The starting design is a nanobody (VHH) of 112 residues, modelled against a lasso peptide biosynthesis PqqD family chaperone from Oscillatoriales. It sits with its CDR2 along one of the target's strands and against a neighbouring helix. Every structure and outcome described here is a computational prediction, and none has been tested in the laboratory.

Target sequence: MITQQSVVTIAPDRLASELEGEMVVLDLKSGAYYGLNEVGTDIWKAIEEPKSVSEVIEIVVTKYDVEKEQCKQDTIALLQELEATGLIEVKDAAMA

Starting nanobody: EVQLVESGGGLVQAGGSLRLSCVASGIAGLSDTMAWYRQPPGNERDWVATIRPRIKGYADSVKGRFTVSRDNAKNTLYLQMNSLEPEDTATYYCWDDGRKIWGQGTLVTVSS

The predicted pose of the binder on its target:
């Protein structure tokens, strides 16, 4: 379950390249190929170093000048899609 | 009760194109995550493509040639298949990930 305290990192063995403002991500193990929309591309770039979800939300809010609650919901939904696809790993901040 | 019905399969020459459709019958329409799979003759069912609200994914074997898309107003999932090769010959299945149901399949035969 992704929360604002969760930490997200790019999964290992992923290569990314930006084409016409959209990120394309290759899974080196399977050869599967994924396209991200514009917001997904920005989030991908932001988490090239591990970040908390709250940090990612602040980056997106700052860039797009949108209402914070809408941005929070959209960011969390996109991070959930990335996790379900296997493109990121999510660690709970409180997990031992 | 929701059923998925694929159509658009048929016989096509190598290098040709086909567009497959998958229509959800019933009230609820398509789920947020939909996929295409294919089963070549005598083989297992293989993943082809997935469409999520913000991410599309493709198997290595079809990248650059196939495009998944959807029209929510028509409750229809599409697979545009270009530059078809004989190895693309298979029964193509629609998968609704939210409901965990398969369509009945549509046969695509690519001749050399």
């Amino acid at each position: 379950m992704i929360t604002q305290q969760s930490v997200v990192t790019i999964a290992p063995d992923r290569l990314a390249s930006e084409l016409e403002g959209e990120m394309v991500v290759l899974d080196l193990k399977s050869g599967a190929y994924y396209g991200l929309n514009e917001v997904g591309t920005d989030i991908w770039k932001a988490i090239e170093e591990p970040k908390s979800v709250s940090e990612v939300i602040e980056i997106v809010v700052t860039k797009y000048d949108v209402e914070k609650e809408q941005c929070k919901q959209d960011t969390i939904a996109l991070l959930q899609e990335l996790e379900a696809t296997g493109l990121i790993e999510v660690k709970d901040a409180a997990m031992a | 009760e929701v059923q998925l019905v694929e159509s658009g399969g048929g016989l096509v020459q190598a290098g040709g194109s086909l567009r497959l459709s998958c229509v959800a019958s019933g009230i609820a329409g398509l789920s947020d995550t939909m996929a295409w799979y294919r089963q070549p003759p005598g083989n297992e069912r293989d993943w082809v493509a997935t469409i999520r609200p913000r991410i599309k994914g493709y198997a290595d074997s079809v990248k650059g040639r196939f495009t998944v898309s959807r029209d929510n107003a028509k409750n229809t999932l599409y697979l545009q298949m270009n530059s078809l090769e004989p190895e693309d010959t298979a029964t193509y299945y629609c998968w609704d990930d939210g409901r965990k149901i398969w369509g009945q399949g549509t046969l695509v035969t690519v001749s050399s």

Residues are numbered sequentially along each chain, rather than by an antibody scheme. The binder's K56 and Y58 form backbone-to-backbone hydrogen bonds with the target's G35 and Y33, much as adjacent strands pair in a sheet. The binder's R52, P53 and R54 face the helix around target E81, while I55 lies between strand and helix. From the framework, W47, D60 and K63 touch the target's A32, G31 and Y33, respectively. Each mutant is built on the running best and compared with it.

I55L, in CDR2, is predicted to be severely damaging. The isoleucine nestles among the target's Y34, L36, E81 and L82, and its backbone donates a hydrogen bond to E81. With leucine, the nanobody can no longer be placed reliably. The two side chains have the same size and similar hydrophobicity, but leucine branches one carbon farther from the backbone, which suggests that this pocket is selective for shape.

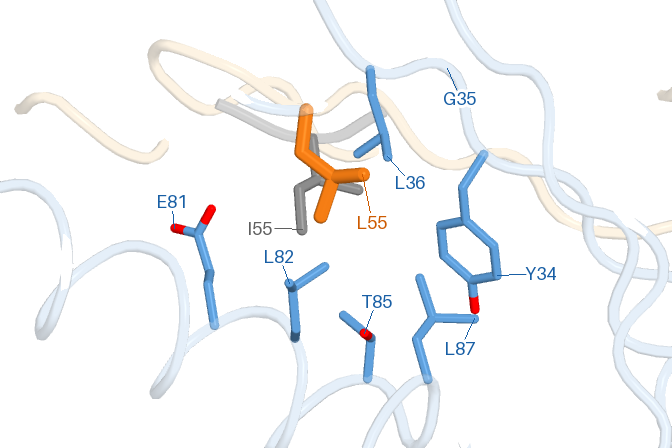
I55L beside target Y34, L36, E81 and L82, with the old side chain in gray, the new one in orange and the target's residues in blue. The close-ups each come from a single predicted structure, whose polar contacts are dashed; the discussion ignores those that don't recur across predictions.

R52F, also in CDR2, ranks worse than the starting design. Arginine lies against the target helix at E81 and A84 and hydrogen-bonds to T85. Phenylalanine touches E81 and T85, but its ring cannot supply that bond, and the binder's I55 also loses its backbone bond to E81. A flexible, polar side chain may suit this helix surface better than a rigid ring.

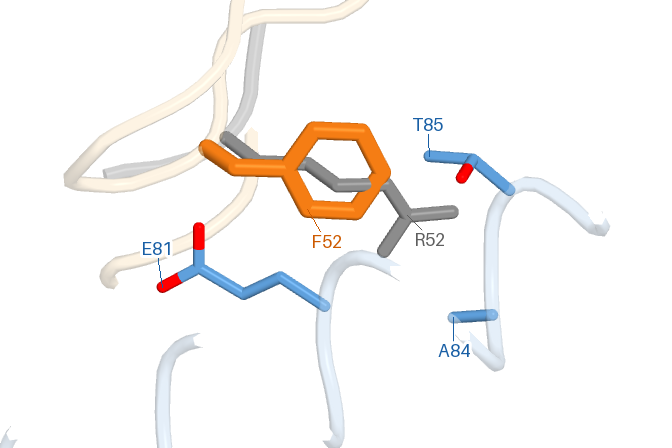
R52F with target E81, A84 and T85.

For Y58W, farther along CDR2, the predicted effect is positive. The tyrosine's only steady contact is its backbone bond to target Y33. Tryptophan keeps that bond and spreads its larger ring system over the target's V24, Y33, Y34 and G35. Nearby, the binder's D60 leaves G31 to touch and hydrogen-bond with Y33, while R52 loses contact with E81. The likely benefit is that the indole covers a largely nonpolar strand surface without upsetting the backbone pairing. This mutant becomes the running best.

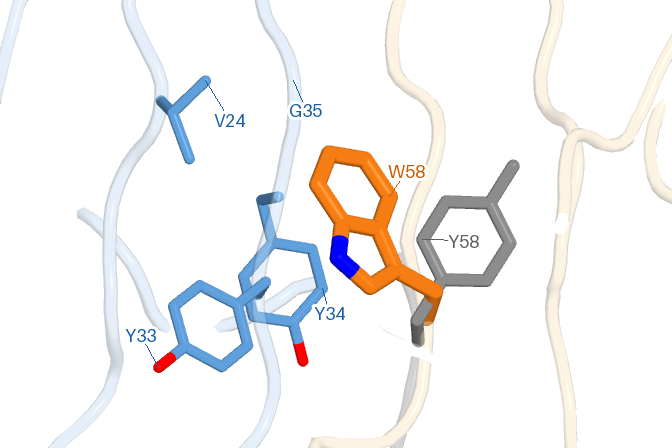
Y58W with target V24, Y33, Y34 and G35.

I55K scores far below the running best. In the W58 design, the isoleucine touches target T85 as well as Y34, L36, E81 and L82, whereas the lysine mutant has no dependable placement. The acidic E81 might look like a partner for lysine, but much of the pocket is hydrophobic, and burying a charged amine there would probably be costly.

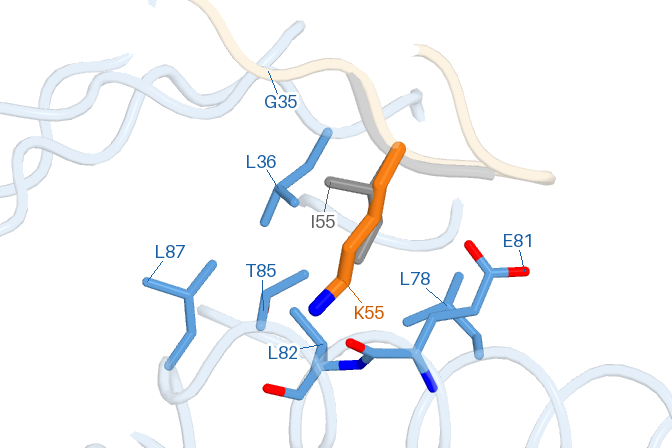
I55K, laid onto the earlier design's pose, with target L36, L78, E81 and L82.

P53L+W58Y is predicted to be very harmful. These CDR2 substitutions remove a proline that rests against target E81 and the tryptophan that covers the strand, and the resulting complex is too uncertain to interpret. Because W58Y restores the original residue, this mutant is simply the starting design with P53L. Tyrosine allowed a defined pose there, so suspicion falls on the loss of proline, whose ring restricts the backbone and may hold the loop in shape.

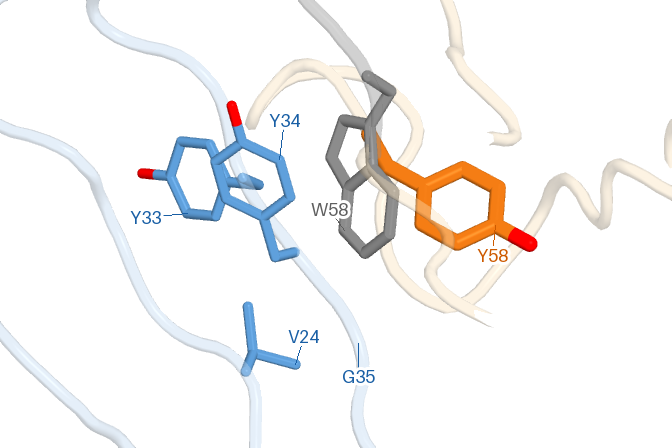
The W58Y substitution of P53L+W58Y, with target V24, Y33, Y34 and G35.

G57H, within the strand-pairing stretch of CDR2, has a strongly negative predicted effect. Glycine only grazes the target's Y33 and Y34, while histidine makes a definite contact with Y34, so the contacts alone do not account for the result. Position 57 lies between the two binder residues that bond to the strand's backbone, and a bulky ring there may strain the pairing.

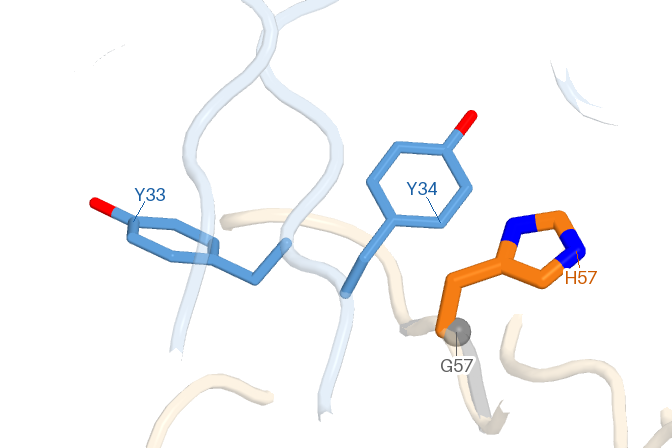
G57H with target Y33 and Y34.

I55Y ranks much worse than the running best. The isoleucine's fit between target Y34 and L36 on one side and E81, L82 and T85 on the other gives way to an unresolved binding mode. A long, flat phenol is probably too large for this pocket. Together with leucine and lysine, it points to a site that needs a particular compact, nonpolar shape.

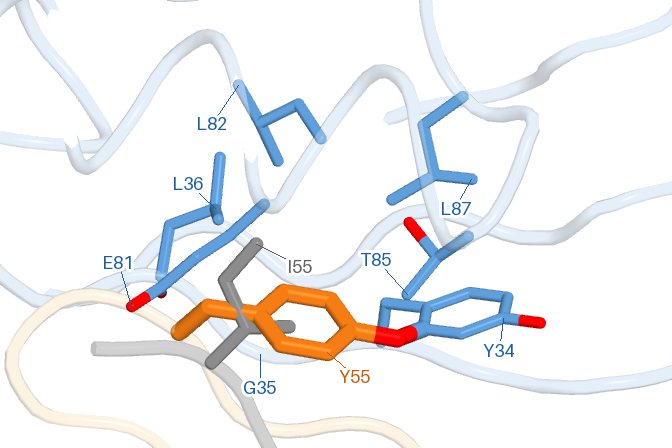
I55Y with target Y34, L36, E81, L82 and T85.

W58Y+R99K, which alters CDR2 and CDR3, is predicted to be damaging. Tyrosine retains the backbone bond and a contact with target Y33, but gives up the tryptophan's reach to V24, Y34 and G35. The binder's D60 slips from Y33 back to G31, and the new contacts, R52 with target E81 and a G64 backbone bond to Y33, evidently do not compensate. Neither arginine nor lysine at binder position 99 touches the target consistently. The smaller ring at 58 is therefore the likelier cause, although this pair does not separate the two effects.

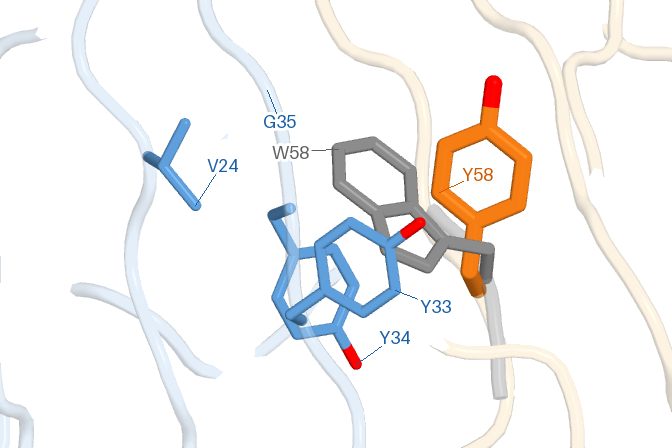
The W58Y substitution of W58Y+R99K, with target V24, Y33, Y34 and G35.

D32L+G57S is predicted to be advantageous. Binder position 32, in CDR1, has no lasting contact with the target as either aspartate or leucine. In CDR2, serine turns the glycine's glancing approach into a steady contact with target Y34. It may be small enough to fit where histidine fared badly, and it should also make the backbone less flexible than glycine does. An indirect contribution from L32 remains possible, so the gain belongs to the pair, and both substitutions pass into the running best.

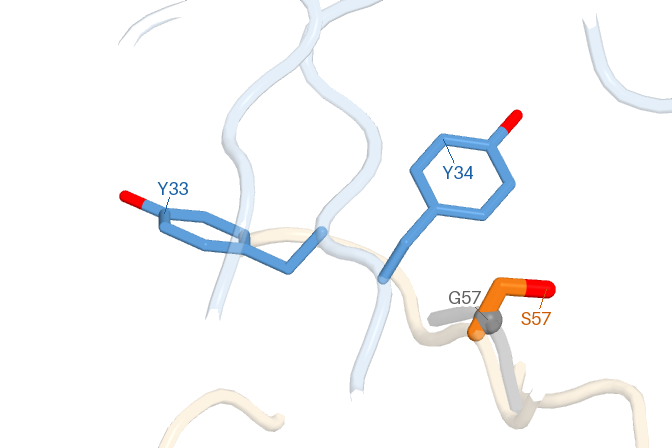
The G57S substitution of D32L+G57S, with target Y33 and Y34.

R54N, in CDR2, scores above the running best. Arginine lies against the target's L78 and E81, forming both a salt bridge and a backbone hydrogen bond with E81. Asparagine gives up the salt bridge but keeps the rest and hydrogen-bonds to E81 through its side chain. It also engages N37, in the target loop just beyond the strand, through both side-chain and backbone-to-backbone hydrogen bonds. Elsewhere, the binder's W58 loses touch with target V24. A short amide that links loop and helix appears to be worth more here than a charge pair on a long, mobile side chain. N54 is carried forward.

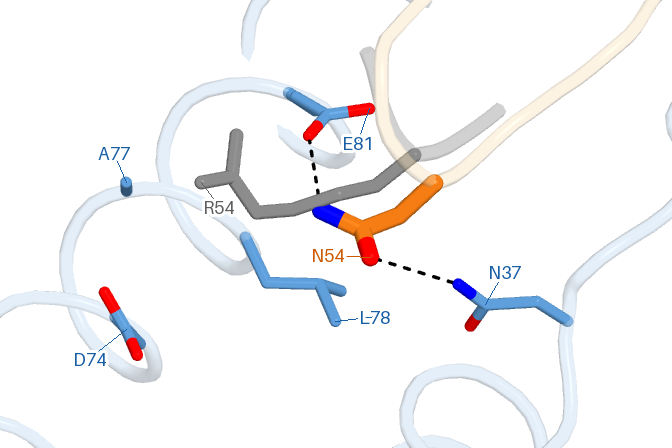
R54N with target N37, L78 and E81.

W58Y, now made alone, is predicted to be highly damaging. The backbone bond to target Y33 survives, but the tryptophan's packing against Y33, Y34 and G35 disappears. The binder's D60 no longer rests against Y33, and the nanobody shifts on the target. With no second substitution to confuse matters, this supports the idea that the indole helps to fix the binder's orientation in a way that backbone pairing alone does not.

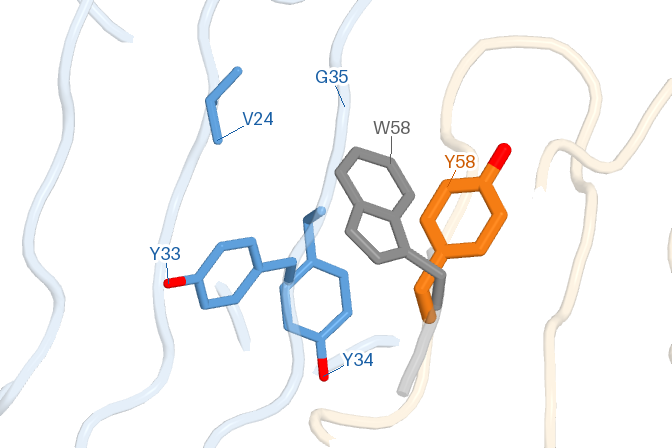
W58Y with target V24, Y33, Y34 and G35.

R52F, repeated in the current background, scores below the running best. By now the arginine's only steady contact is with target T85. Phenylalanine keeps it, and the binder's W58 even regains target V24, so the contacts offer no clear explanation. A lost T85 hydrogen bond cannot be the reason this time. Arginine's flexibility, or its positive charge near the acidic E81, may matter even without a direct bond.

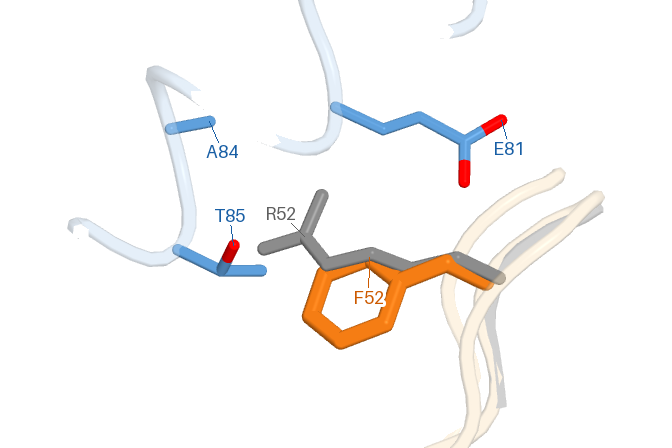
R52F with target E81, A84 and T85.

The predicted effect of S57Q is strongly negative. Both serine and glutamine touch target Y34, and no other contact changes to explain the drop. Since both are polar and uncharged, size is the obvious difference. Like histidine, glutamine may need more room than is available beside the paired backbones.

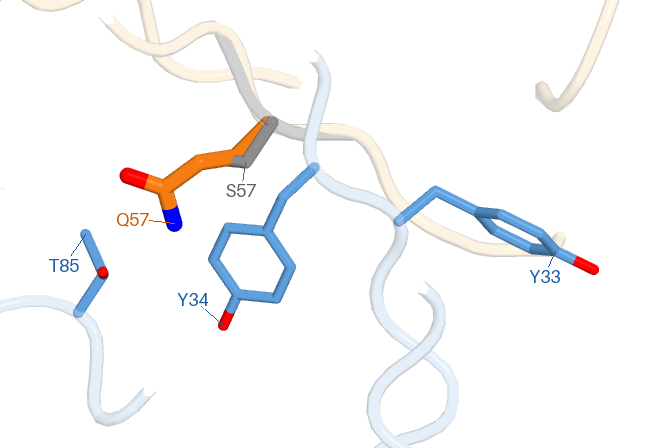
S57Q with target Y33, Y34 and T85.

W58E ranks far worse than the running best. Tryptophan covers the target's Y33, Y34 and G35 while bonding to the Y33 backbone, but glutamate leaves the nanobody without a credible docked position. It could in principle make the same backbone bond, yet it puts a carboxylate where a broad aromatic face lay, probably a poor match for this surface.

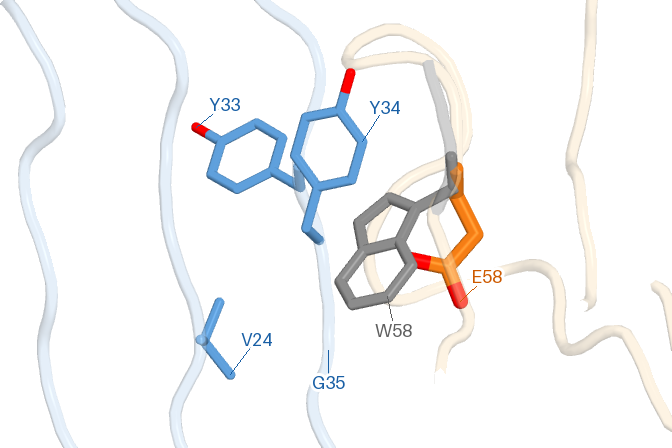
W58E, laid onto the earlier design's pose, with target V24, Y33, Y34 and G35.

I55V is predicted to be harmful. Valine preserves the contacts with target Y34, L36 and E81, along with the backbone bond to E81, but no longer reaches L82. It branches next to the backbone just as isoleucine does, which may be why the pose holds here and not with leucine, lysine or tyrosine. Being one carbon smaller, it seems to leave the pocket underfilled.

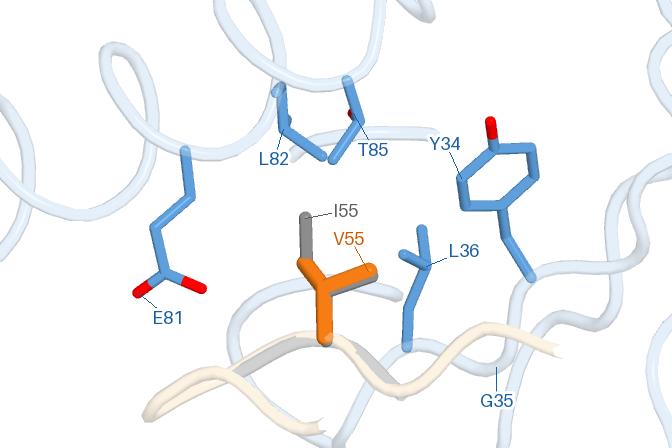
I55V with target Y34, L36, E81 and L82.

R52N+P53F scores well below the running best, by a large margin. The binder's arginine and proline rest against target T85 and E81, respectively, and with both replaced no trustworthy complex emerges. The substitutions shorten one side chain and exchange a backbone constraint for a bulky ring. Either could be responsible, although both mutants lacking P53 have lost their pose, which fits a structural role for the proline.

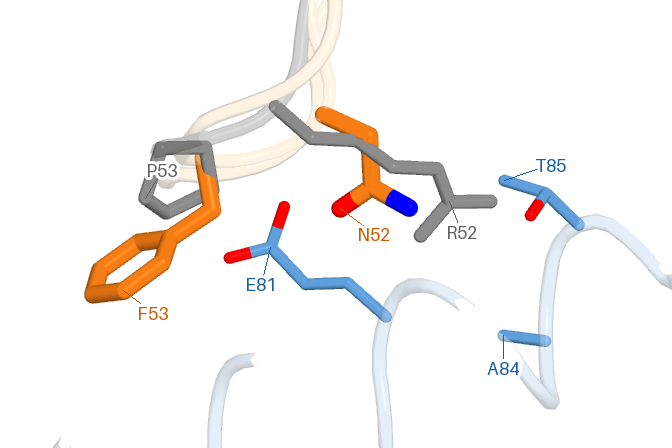
R52N+P53F, laid onto the earlier design's pose, with target E81, A84 and T85.

S57L is predicted to be severely damaging. Leucine touches target Y34 as serine does, but the binder's I55 loses its backbone bond to E81, and a new salt bridge between binder R52 and target E81 does not rescue the design. The extra bulk may push the loop out of its preferred position. Aromatic, polar and aliphatic side chains have now all fared badly at 57, which suggests a limit on size.

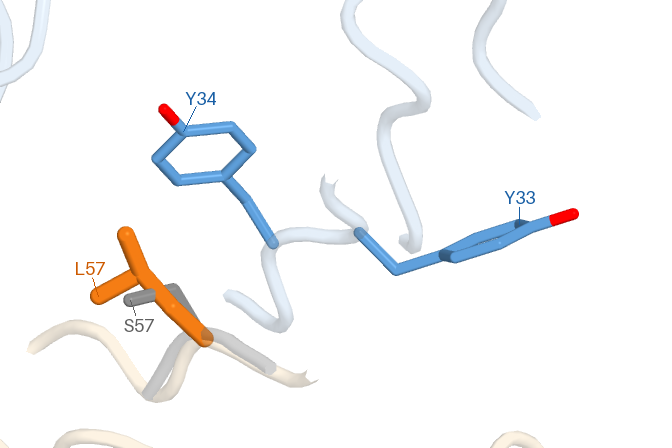
S57L with target Y33 and Y34.

R52H ranks worse than the running best. Histidine touches target T85 just as arginine does, so the contacts leave this result unexplained. It is shorter, more rigid and mostly uncharged at neutral pH, and its outcome agrees with that of phenylalanine in suggesting that a ring is a poor substitute for a long, basic side chain here.

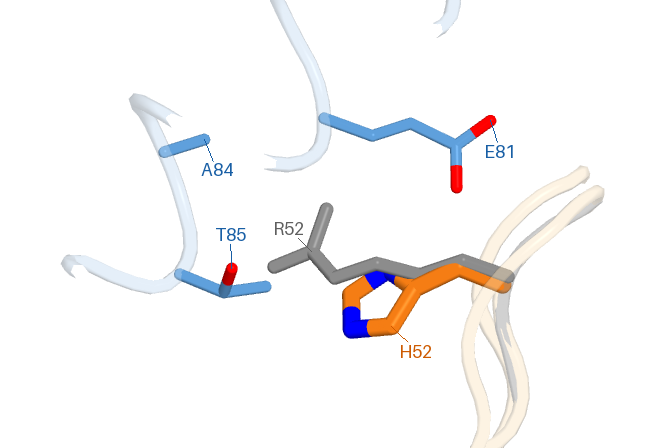
R52H with target E81, A84 and T85.

The best design overall carries D32L+R54N+G57S+Y58W. It ranks far better than the starting nanobody, and its interface is predicted with confidence.

Final nanobody: EVQLVESGGGLVQAGGSLRLSCVASGIAGLSLTMAWYRQPPGNERDWVATIRPNIKSWADSVKGRFTVSRDNAKNTLYLQMNSLEPEDTATYYCWDDGRKIWGQGTLVTVSS

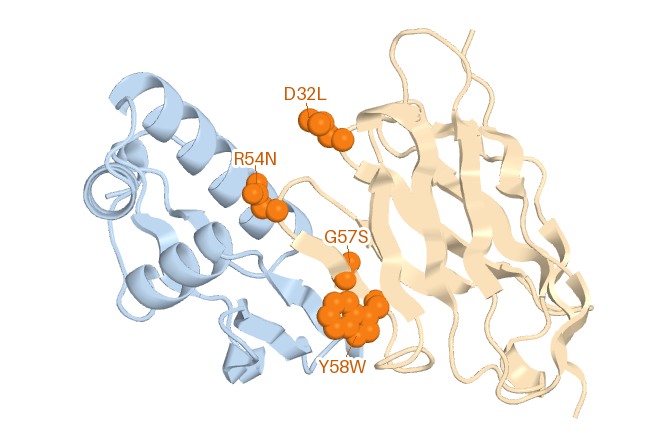
The whole final complex, with the target in pale blue, the binder in pale orange and the side chains that differ from the start as orange spheres.

Against this target, the predictions favor an interface carried by CDR2, with the backbone at binder positions 56 and 58 paired to target G35 and Y33. Position 55 needs a nonpolar side chain fitted among target Y34, L36, E81 and L82, and isoleucine surpasses every alternative tried. Tryptophan is preferred at 58, where it covers the strand, and asparagine at 54, where it links target N37 and E81. Position 57 should stay small, with serine favored in combination with L32. Arginine at 52 and proline at 53 are best retained along the helix, and the framework adds support through W47 at target A32 and through D60 and K63 at target Y33.

The predictions argue against changing the size, branching or charge at 55, adding bulk at 57, putting a smaller ring or an acid at 58, or putting a ring at 52. Extra contacts and salt bridges are unreliable guides on their own: the favored side chains are those that fit the available space while leaving the backbone hydrogen bonds intact.